# Changes to a nanobody against metallothionein

The target is metallothionein: MEKEITLESIIACPNCGHQKEETMPTDACQYFYECESCREVIKPKQGDCCVYCSYGTKKCPPVQNGTCNC

The starting binder, a nanobody numbered sequentially along its chain: EVQLVESGGGLVQPGRSLTLSCAASGFTVIDYLMTWYRQAPGKQRELVAFIYEHYTMYADSVKGRFTISRDNAKNSIYLQMNSLRPEDTALYYCAADQDGRYYYWTNPDYWGQGTQVTVSS

Computed backbone of the complex, before any changes:
């Protein structure tokens, strides 16, 4: 069964709890994310390759499709 | 015209060290997210490390052994590789991304041609 890649993720800011739906890039990992509410620059948790893997409802596309080894 | 030129690769014995260099022209390395990737034949590309502003990040497989650095005066980045192992054998590439929030696996803004590192007895 072939898994469809999801581009939308709801990211939750770990500093203030603000949530926003974002469209993730298909071939990149996002490491730095500025929360639009509190303006904190958010980085992944240790061991995660992108902010969506740490704080989003979906993992980033490179993780979903097996492109990255992080 | 933009160029990234890697150098410093070679054949070394396990346990030895190498320093890789990536010289950039046509843009300023401090303004970009600069990444080292590596790829061995028949294997997927691996992230090794990136540097952006004062942040550095390392893959777990190289933490404690490799150090990425930047020399703004020479517009270059470096990868100091210590305690080399046969599994570090790969073609090493530097890449540059203008939007420093992201590092790209297939379509970075710029790639170098790569420098070969071979770790063998």
């Amino acid at each position: 069964m072939e898994k469809e890649i999801t581009l939308e993720s709801i990211i939750a800011c770990p500093n203030c709890g603000h949530q926003k739906e974002e469209t993730m890039p298909t071939d990149a990992c996002q490491y730095f994310y500025e929360c639009e509410s509190c303006r904190e620059v958010i980085k992944p948790k240790q061991g995660d390759c992108c902010v969506y893997c740490s704080y989003g409802t979906k993992k980033c596309p490179p993780v979903q499709n097996g492109t990255c080894n992080c | 015209e933009v160029q990234l030129v890697e150098s410093g690769g070679g054949l070394v014995q396990p346990g030895r060290s190498l320093t890789l260099s990536c010289a950039a022209s046509g843009f300023t390395v401090i303004d970009y997210l600069m990444t080292w990737y590596r790829q061995a034949p028949g294997k997927q590309r691996e992230l090794v490390a990136f540097i952006y502003e004062h942040y550095t990040m390392y893959a777990d497989s190289v933490k404690g052994r490799f150090t990425i650095s930047r020399d703004n005066a020479k517009n270059s980045i470096y990868l100091q590789m210590n305690s080399l192992r046969p599994e570090d054998t790969a073609l090493y590439y530097c890449a540059a991304d203008q939007d420093g929030r992201y590092y790209y696996w297939t379509n970075p803004d710029y790639w170098g041609q790569g420098t070969q590192v071979t770790v063998s007895s």

All structures and outcomes here are computed predictions, and real binding may differ.

1. The first design changes the binder's CDR2 and CDR3 with Y52L and Y103I. Y52 touches target F32, while Y103 touches target C29 and Y31 and hydrogen-bonds to the target's C49 backbone. When both changes are introduced, the predicted complex is tighter, and this becomes the running best. L52 still meets target F32, I103 keeps target Y31 and a backbone bond to C29, and binder Y55 now engages Y31. Smaller side chains may let the binder settle better, though neither change is isolated here.

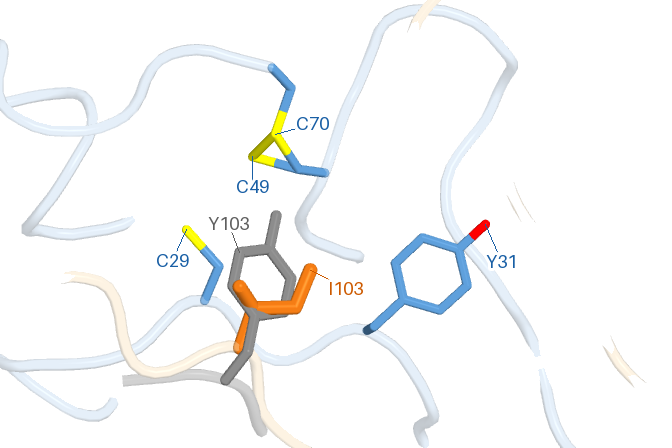
Y103I near target C29, Y31 and C49, with the old side chain gray, the new one orange and target residues blue. In every panel, a dashed line is a polar contact in that particular model; the text follows the consensus of the predictions, so the two can differ.

2. H54G removes a CDR2 side chain that has no lasting contact with the target. With this change, predicted binding holds about steady, and the running best stands. Glycine makes no lasting contact either, which probably explains the indifference.

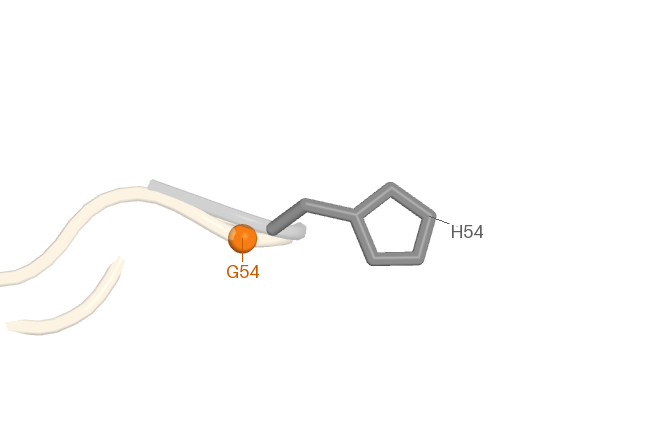
H54G, with no target residue near enough to draw.

3. Y104R replaces a CDR3 tyrosine resting on target A28. As modeled, it appears to enhance binding, and it is carried forward. Arginine keeps that contact and forms a salt bridge with target D27, a likely source of the gain.

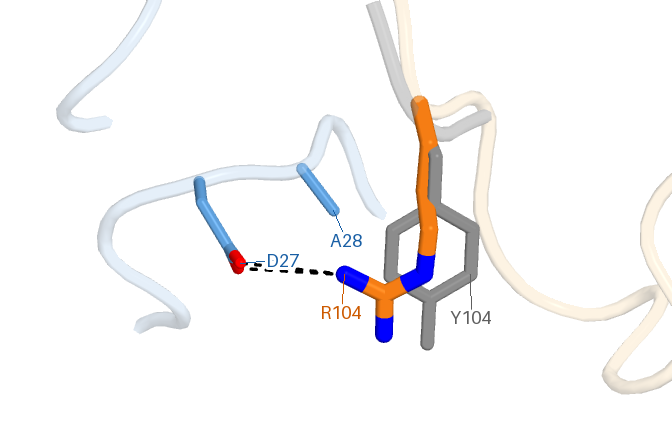
Y104R beside target D27 and A28.

4. R101K and I103V shorten two CDR3 side chains. The R101 backbone pairs with target Y31 and F32, while I103 pairs with target C29 and touches Y31. The variant shows greatly reduced predicted binding and is dropped. It has no reliable placement on the target, so contacts cannot explain the loss.

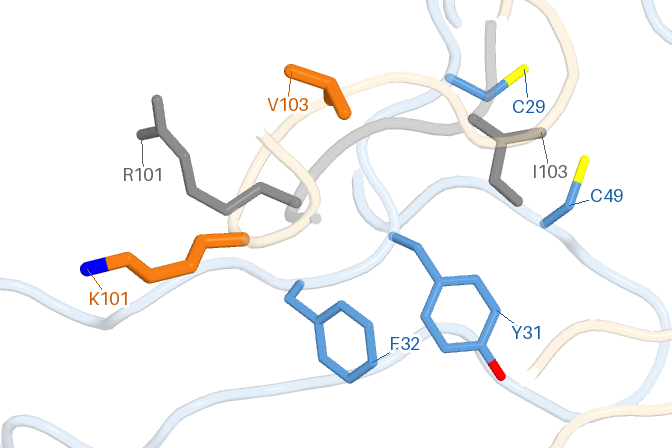
R101K and I103V laid onto the earlier pose, near target C29, Y31 and F32.

5. Y102L replaces the CDR3 ring lying across target P25, A28 and Q30. Taken on its own, it is predicted to disfavor binding strongly and is not kept. Leucine misses target P25, suggesting that this patch needs a longer or broader side chain.

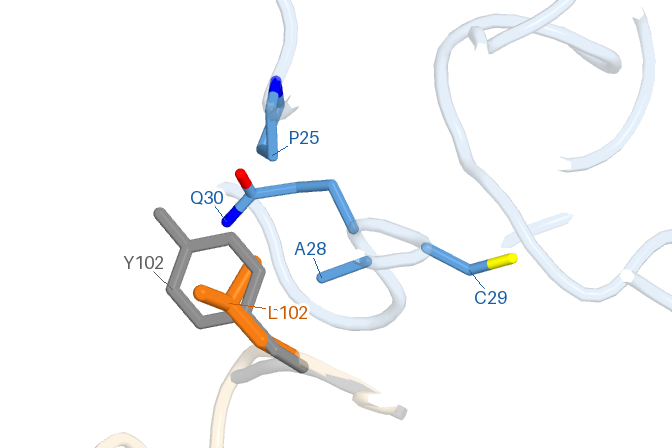
Y102L beside target P25, A28 and Q30.

6. R104T replaces the arginine that pairs with target D27 and touches A28. When it is introduced, the predicted complex is far weaker, so R104 stays. No dependable pose emerges, but a short, branched threonine may lack the reach needed here.

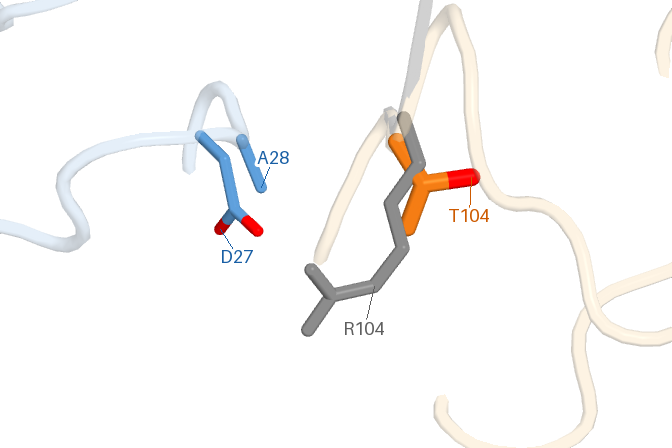
R104T beside target D27 and A28.

7. R101M changes a residue that holds target Y31 and F32 through its backbone. With methionine, predicted binding weakens sharply, and R101 stays. The backbone bonds survive and the new side chain touches target F32 and Y33, so the contacts leave the loss unexplained.

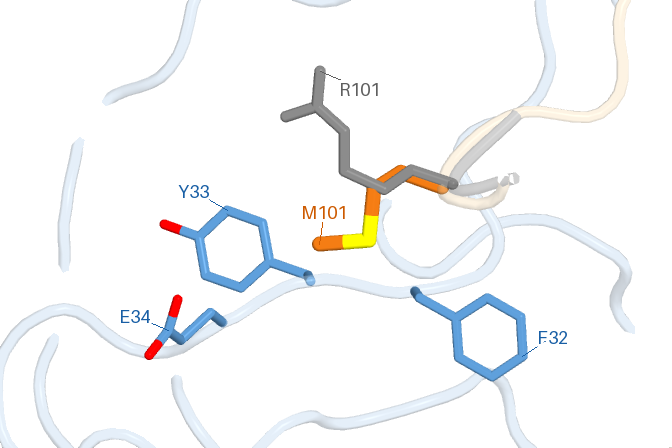
R101M beside target F32, Y33 and E34.

8. G100V and W105R both alter CDR3, where G100 grazes target F32 and W105 rests on target C68, N69 and C70. As modeled, the pair appears to enhance binding, and both join the running best. V100 still only brushes target F32, and R105 retains just C68. The contacts do not explain the gain, and neither change can be credited alone.

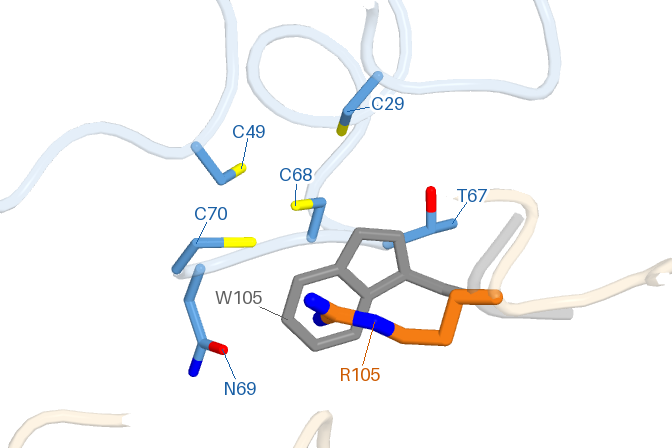
W105R near target C68, N69 and C70.

9. L52M and R101L replace a side chain touching target F32 and a residue backbone-bonded to target Y31 and F32. The variant shows far weaker predicted binding and is set aside. Its placement is uncertain. Design 7 casts suspicion on the loss of R101, although L52M may contribute.

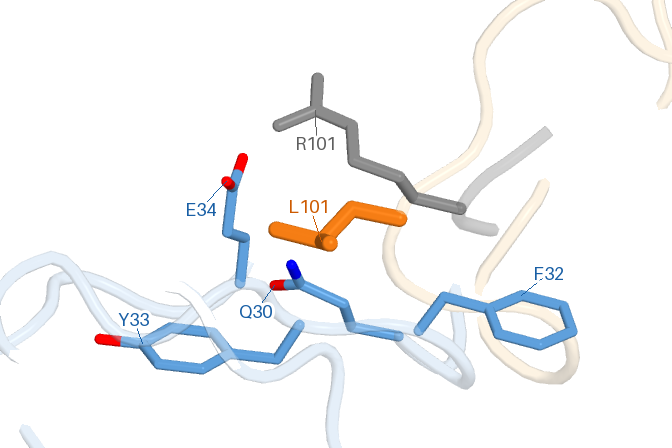
R101L laid onto the earlier pose, near target F32, Y33 and E34.

10. F50D puts an acid in place of the CDR2 ring that meets target Y31 and F32. On its own, it is expected to disfavor binding heavily, and F50 stays. Aspartate finds no stable contact, the pose shifts, and binder Y55 loses its hydrogen bond to target Y31 and its contact with F32. A small, charged group probably suits this aromatic surface poorly.

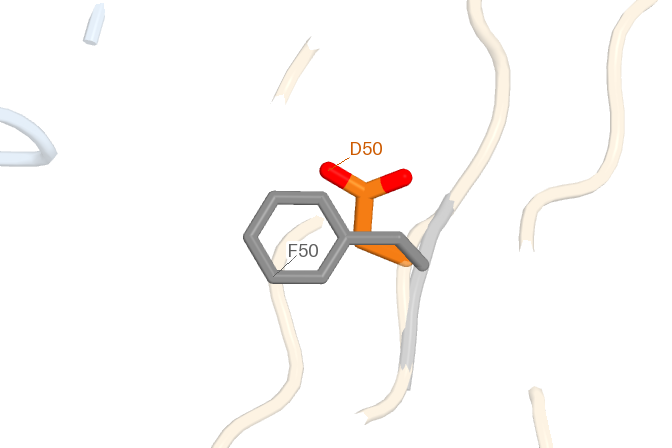
F50D, with the old binder laid onto the new pose and no target residue near enough to draw.

11. R104Y returns tyrosine to the position where arginine pairs with target D27 and touches A28. When it is introduced, the predicted complex is tighter, giving a new running best. Y104 now lies against target C68 and N69 and hydrogen-bonds to the N69 backbone. Binder R105 moves to target A28, and binder I103 gains target C29 and C49. The contrast with design 3 suggests that context matters: replacing W105 may have freed a site for this ring.

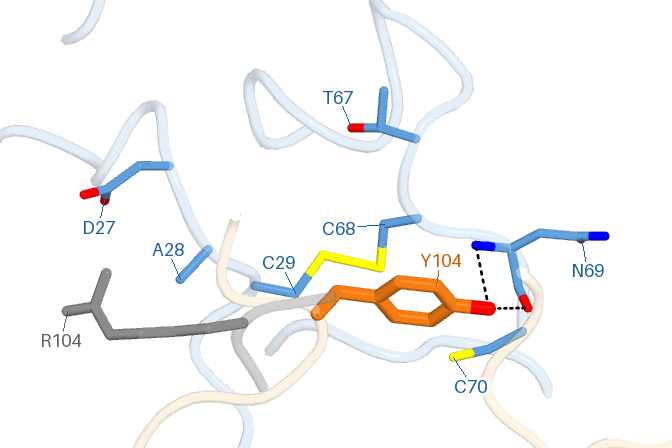
R104Y among target D27, A28, C68 and N69.

12. T106G strips a CDR3 residue that hydrogen-bonds to the backbone of target D27 through both its backbone and its hydroxyl. With glycine, predicted binding weakens, and T106 stays. Only the bond between backbones remains, so the missing hydroxyl and a floppier loop are plausible costs.

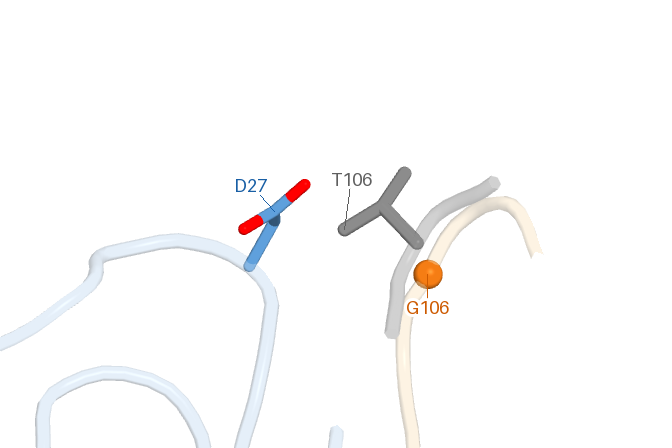
T106G beside target D27.

13. Y102S and I103L alter neighbors, the first covering target P25, A28 and Q30, the second target C29, Y31 and C49. As modeled, they appear to impair binding severely, and neither is kept. No trustworthy pose results, though serine's small size fits the problem of reach suggested by design 5.

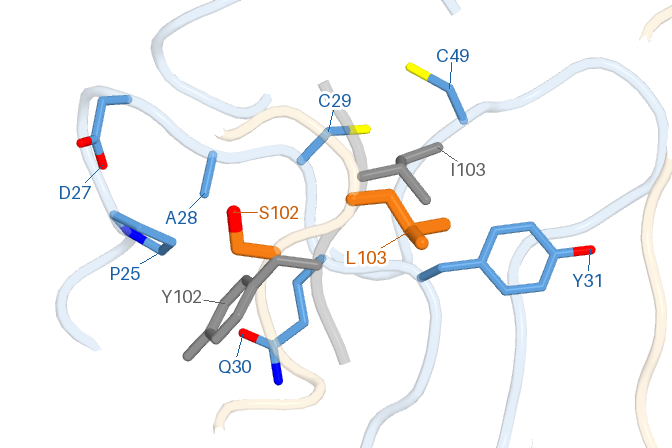
Y102S and I103L near target P25, A28, Q30 and Y31.

14. Y102R and R105Y exchange residue types between a position covering target P25, A28 and Q30 and one touching target A28. The variant shows reduced predicted binding and is dropped. R102 keeps the same partners and hydrogen-bonds to target Q30, while Y105 meets target C29 and C68. Binder I103 and Y104 lose packing at those cysteines, so Y105 may compete with them, but the two changes cannot be separated.

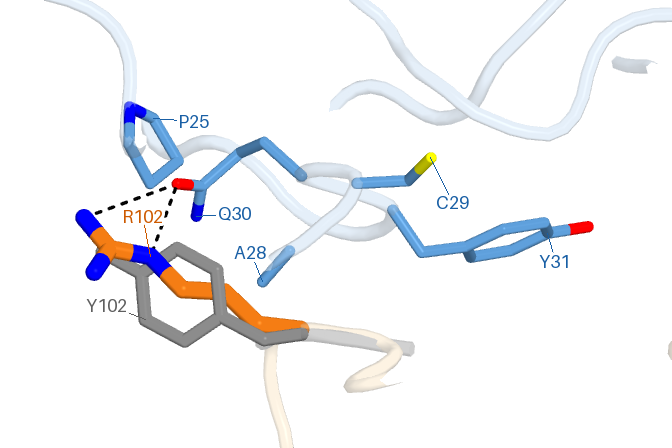
Y102R beside target P25, A28 and Q30.

15. I103R and R105K replace the isoleucine against target C29, Y31 and C49 and the arginine against target A28. Taken together, they are predicted to disfavor binding strongly and are discarded. The binder cannot be placed with confidence. Burying a charge at position 103 is one possible cause.

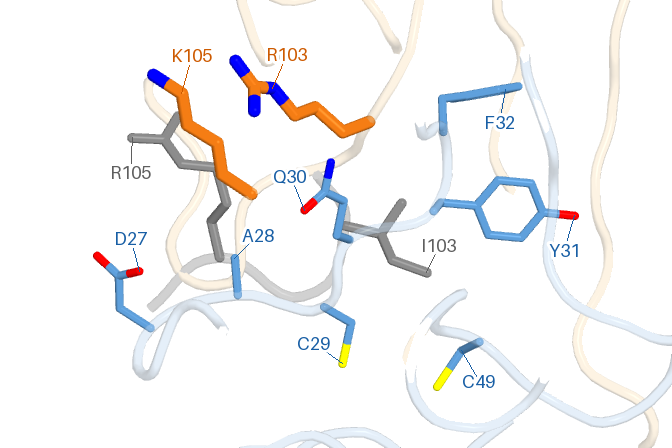
I103R and R105K laid onto the earlier pose, near target A28, C29, Y31 and C49.

16. Y104W enlarges the ring that touches target C68 and N69 and bonds to the N69 backbone. When it is introduced, the predicted complex is weaker, so Y104 stays. Tryptophan keeps the packing and adds target C29 but loses the hydrogen bond, which may be worth more than the extra surface.

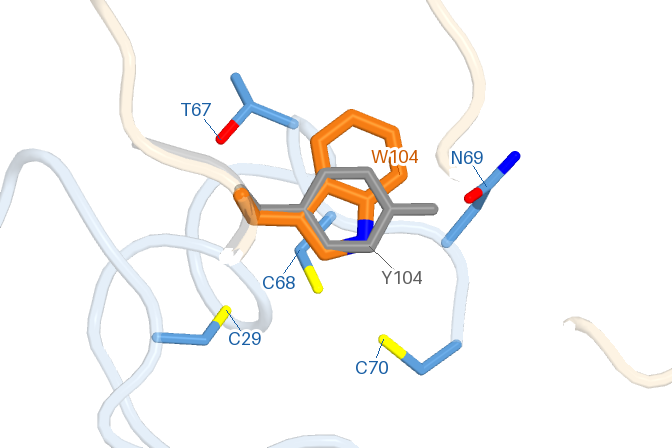
Y104W beside target C29, C68 and N69.

17. I103L moves the branch point of the side chain touching target C29, Y31 and C49. With leucine, predicted binding weakens, and I103 stays. The backbone bond to target C29 persists, but the side chain meets only Y31, suggesting that shape matters even at equal size.

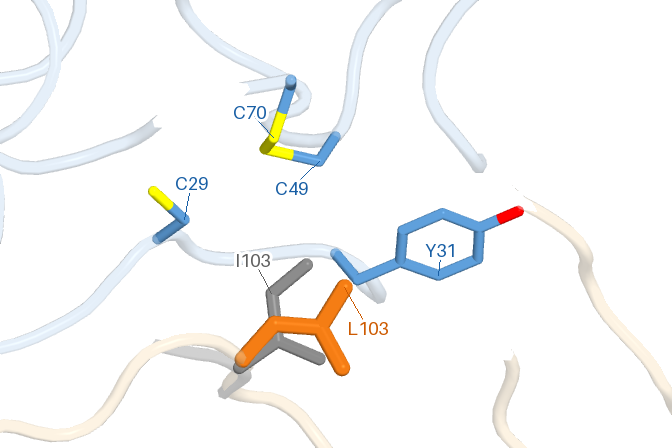
I103L beside target C29, Y31 and C49.

18. I103Y restores the starting tyrosine where isoleucine meets target C29, Y31 and C49. As modeled, it appears to impair binding greatly and is not kept. Tyrosine trades packing on target C49 for a hydrogen bond to its backbone, while binder F50 loses target F32 and binder Y55 loses target Y31. The bulky ring probably holds CDR2 away, which supports a role for Y103I in design 1.

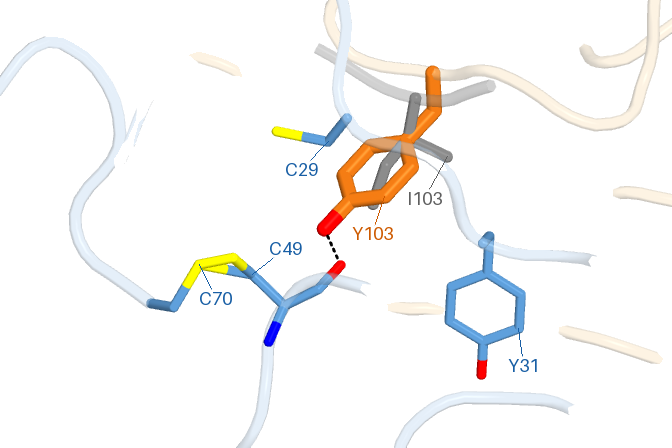
I103Y beside target C29, Y31 and C49.

The best overall is design 11, which carries Y52L, G100V, Y103I and W105R and is predicted to bind far better than the start: EVQLVESGGGLVQPGRSLTLSCAASGFTVIDYLMTWYRQAPGKQRELVAFILEHYTMYADSVKGRFTISRDNAKNSIYLQMNSLRPEDTALYYCAADQDVRYIYRTNPDYWGQGTQVTVSS

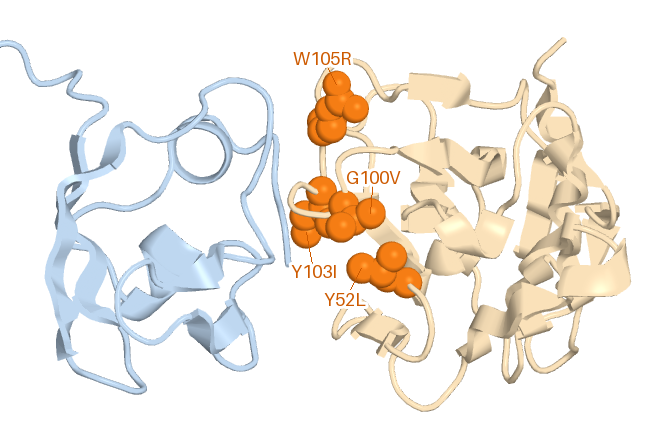
The final complex, with the target pale blue, the binder pale orange and side chains that differ from the start as orange spheres.

The predictions favor a binder whose CDR3 backbone, at positions 101, 103 and 106, pairs with target D27, C29, Y31 and F32. Along this loop they prefer arginine at 101, for reasons the contacts do not reveal, tyrosine at 102 to span target P25, A28 and Q30, isoleucine at 103 to fit against target C29, Y31 and C49, and threonine at 106 for its hydroxyl. Alongside binder V100 and R105, tyrosine at 104 suits target C68 and N69. In CDR2, the aromatic and hydrophobic side chains of F50, L52, Y55 and M57 cover target Y31 and F32.

The predictions argue against an acid at binder position 50, replacing R101, and shrinking 102 or 106. They also disfavor leucine or tyrosine at 103 and threonine or tryptophan at 104. A new contact seems to be of little use when it costs neighboring residues their own.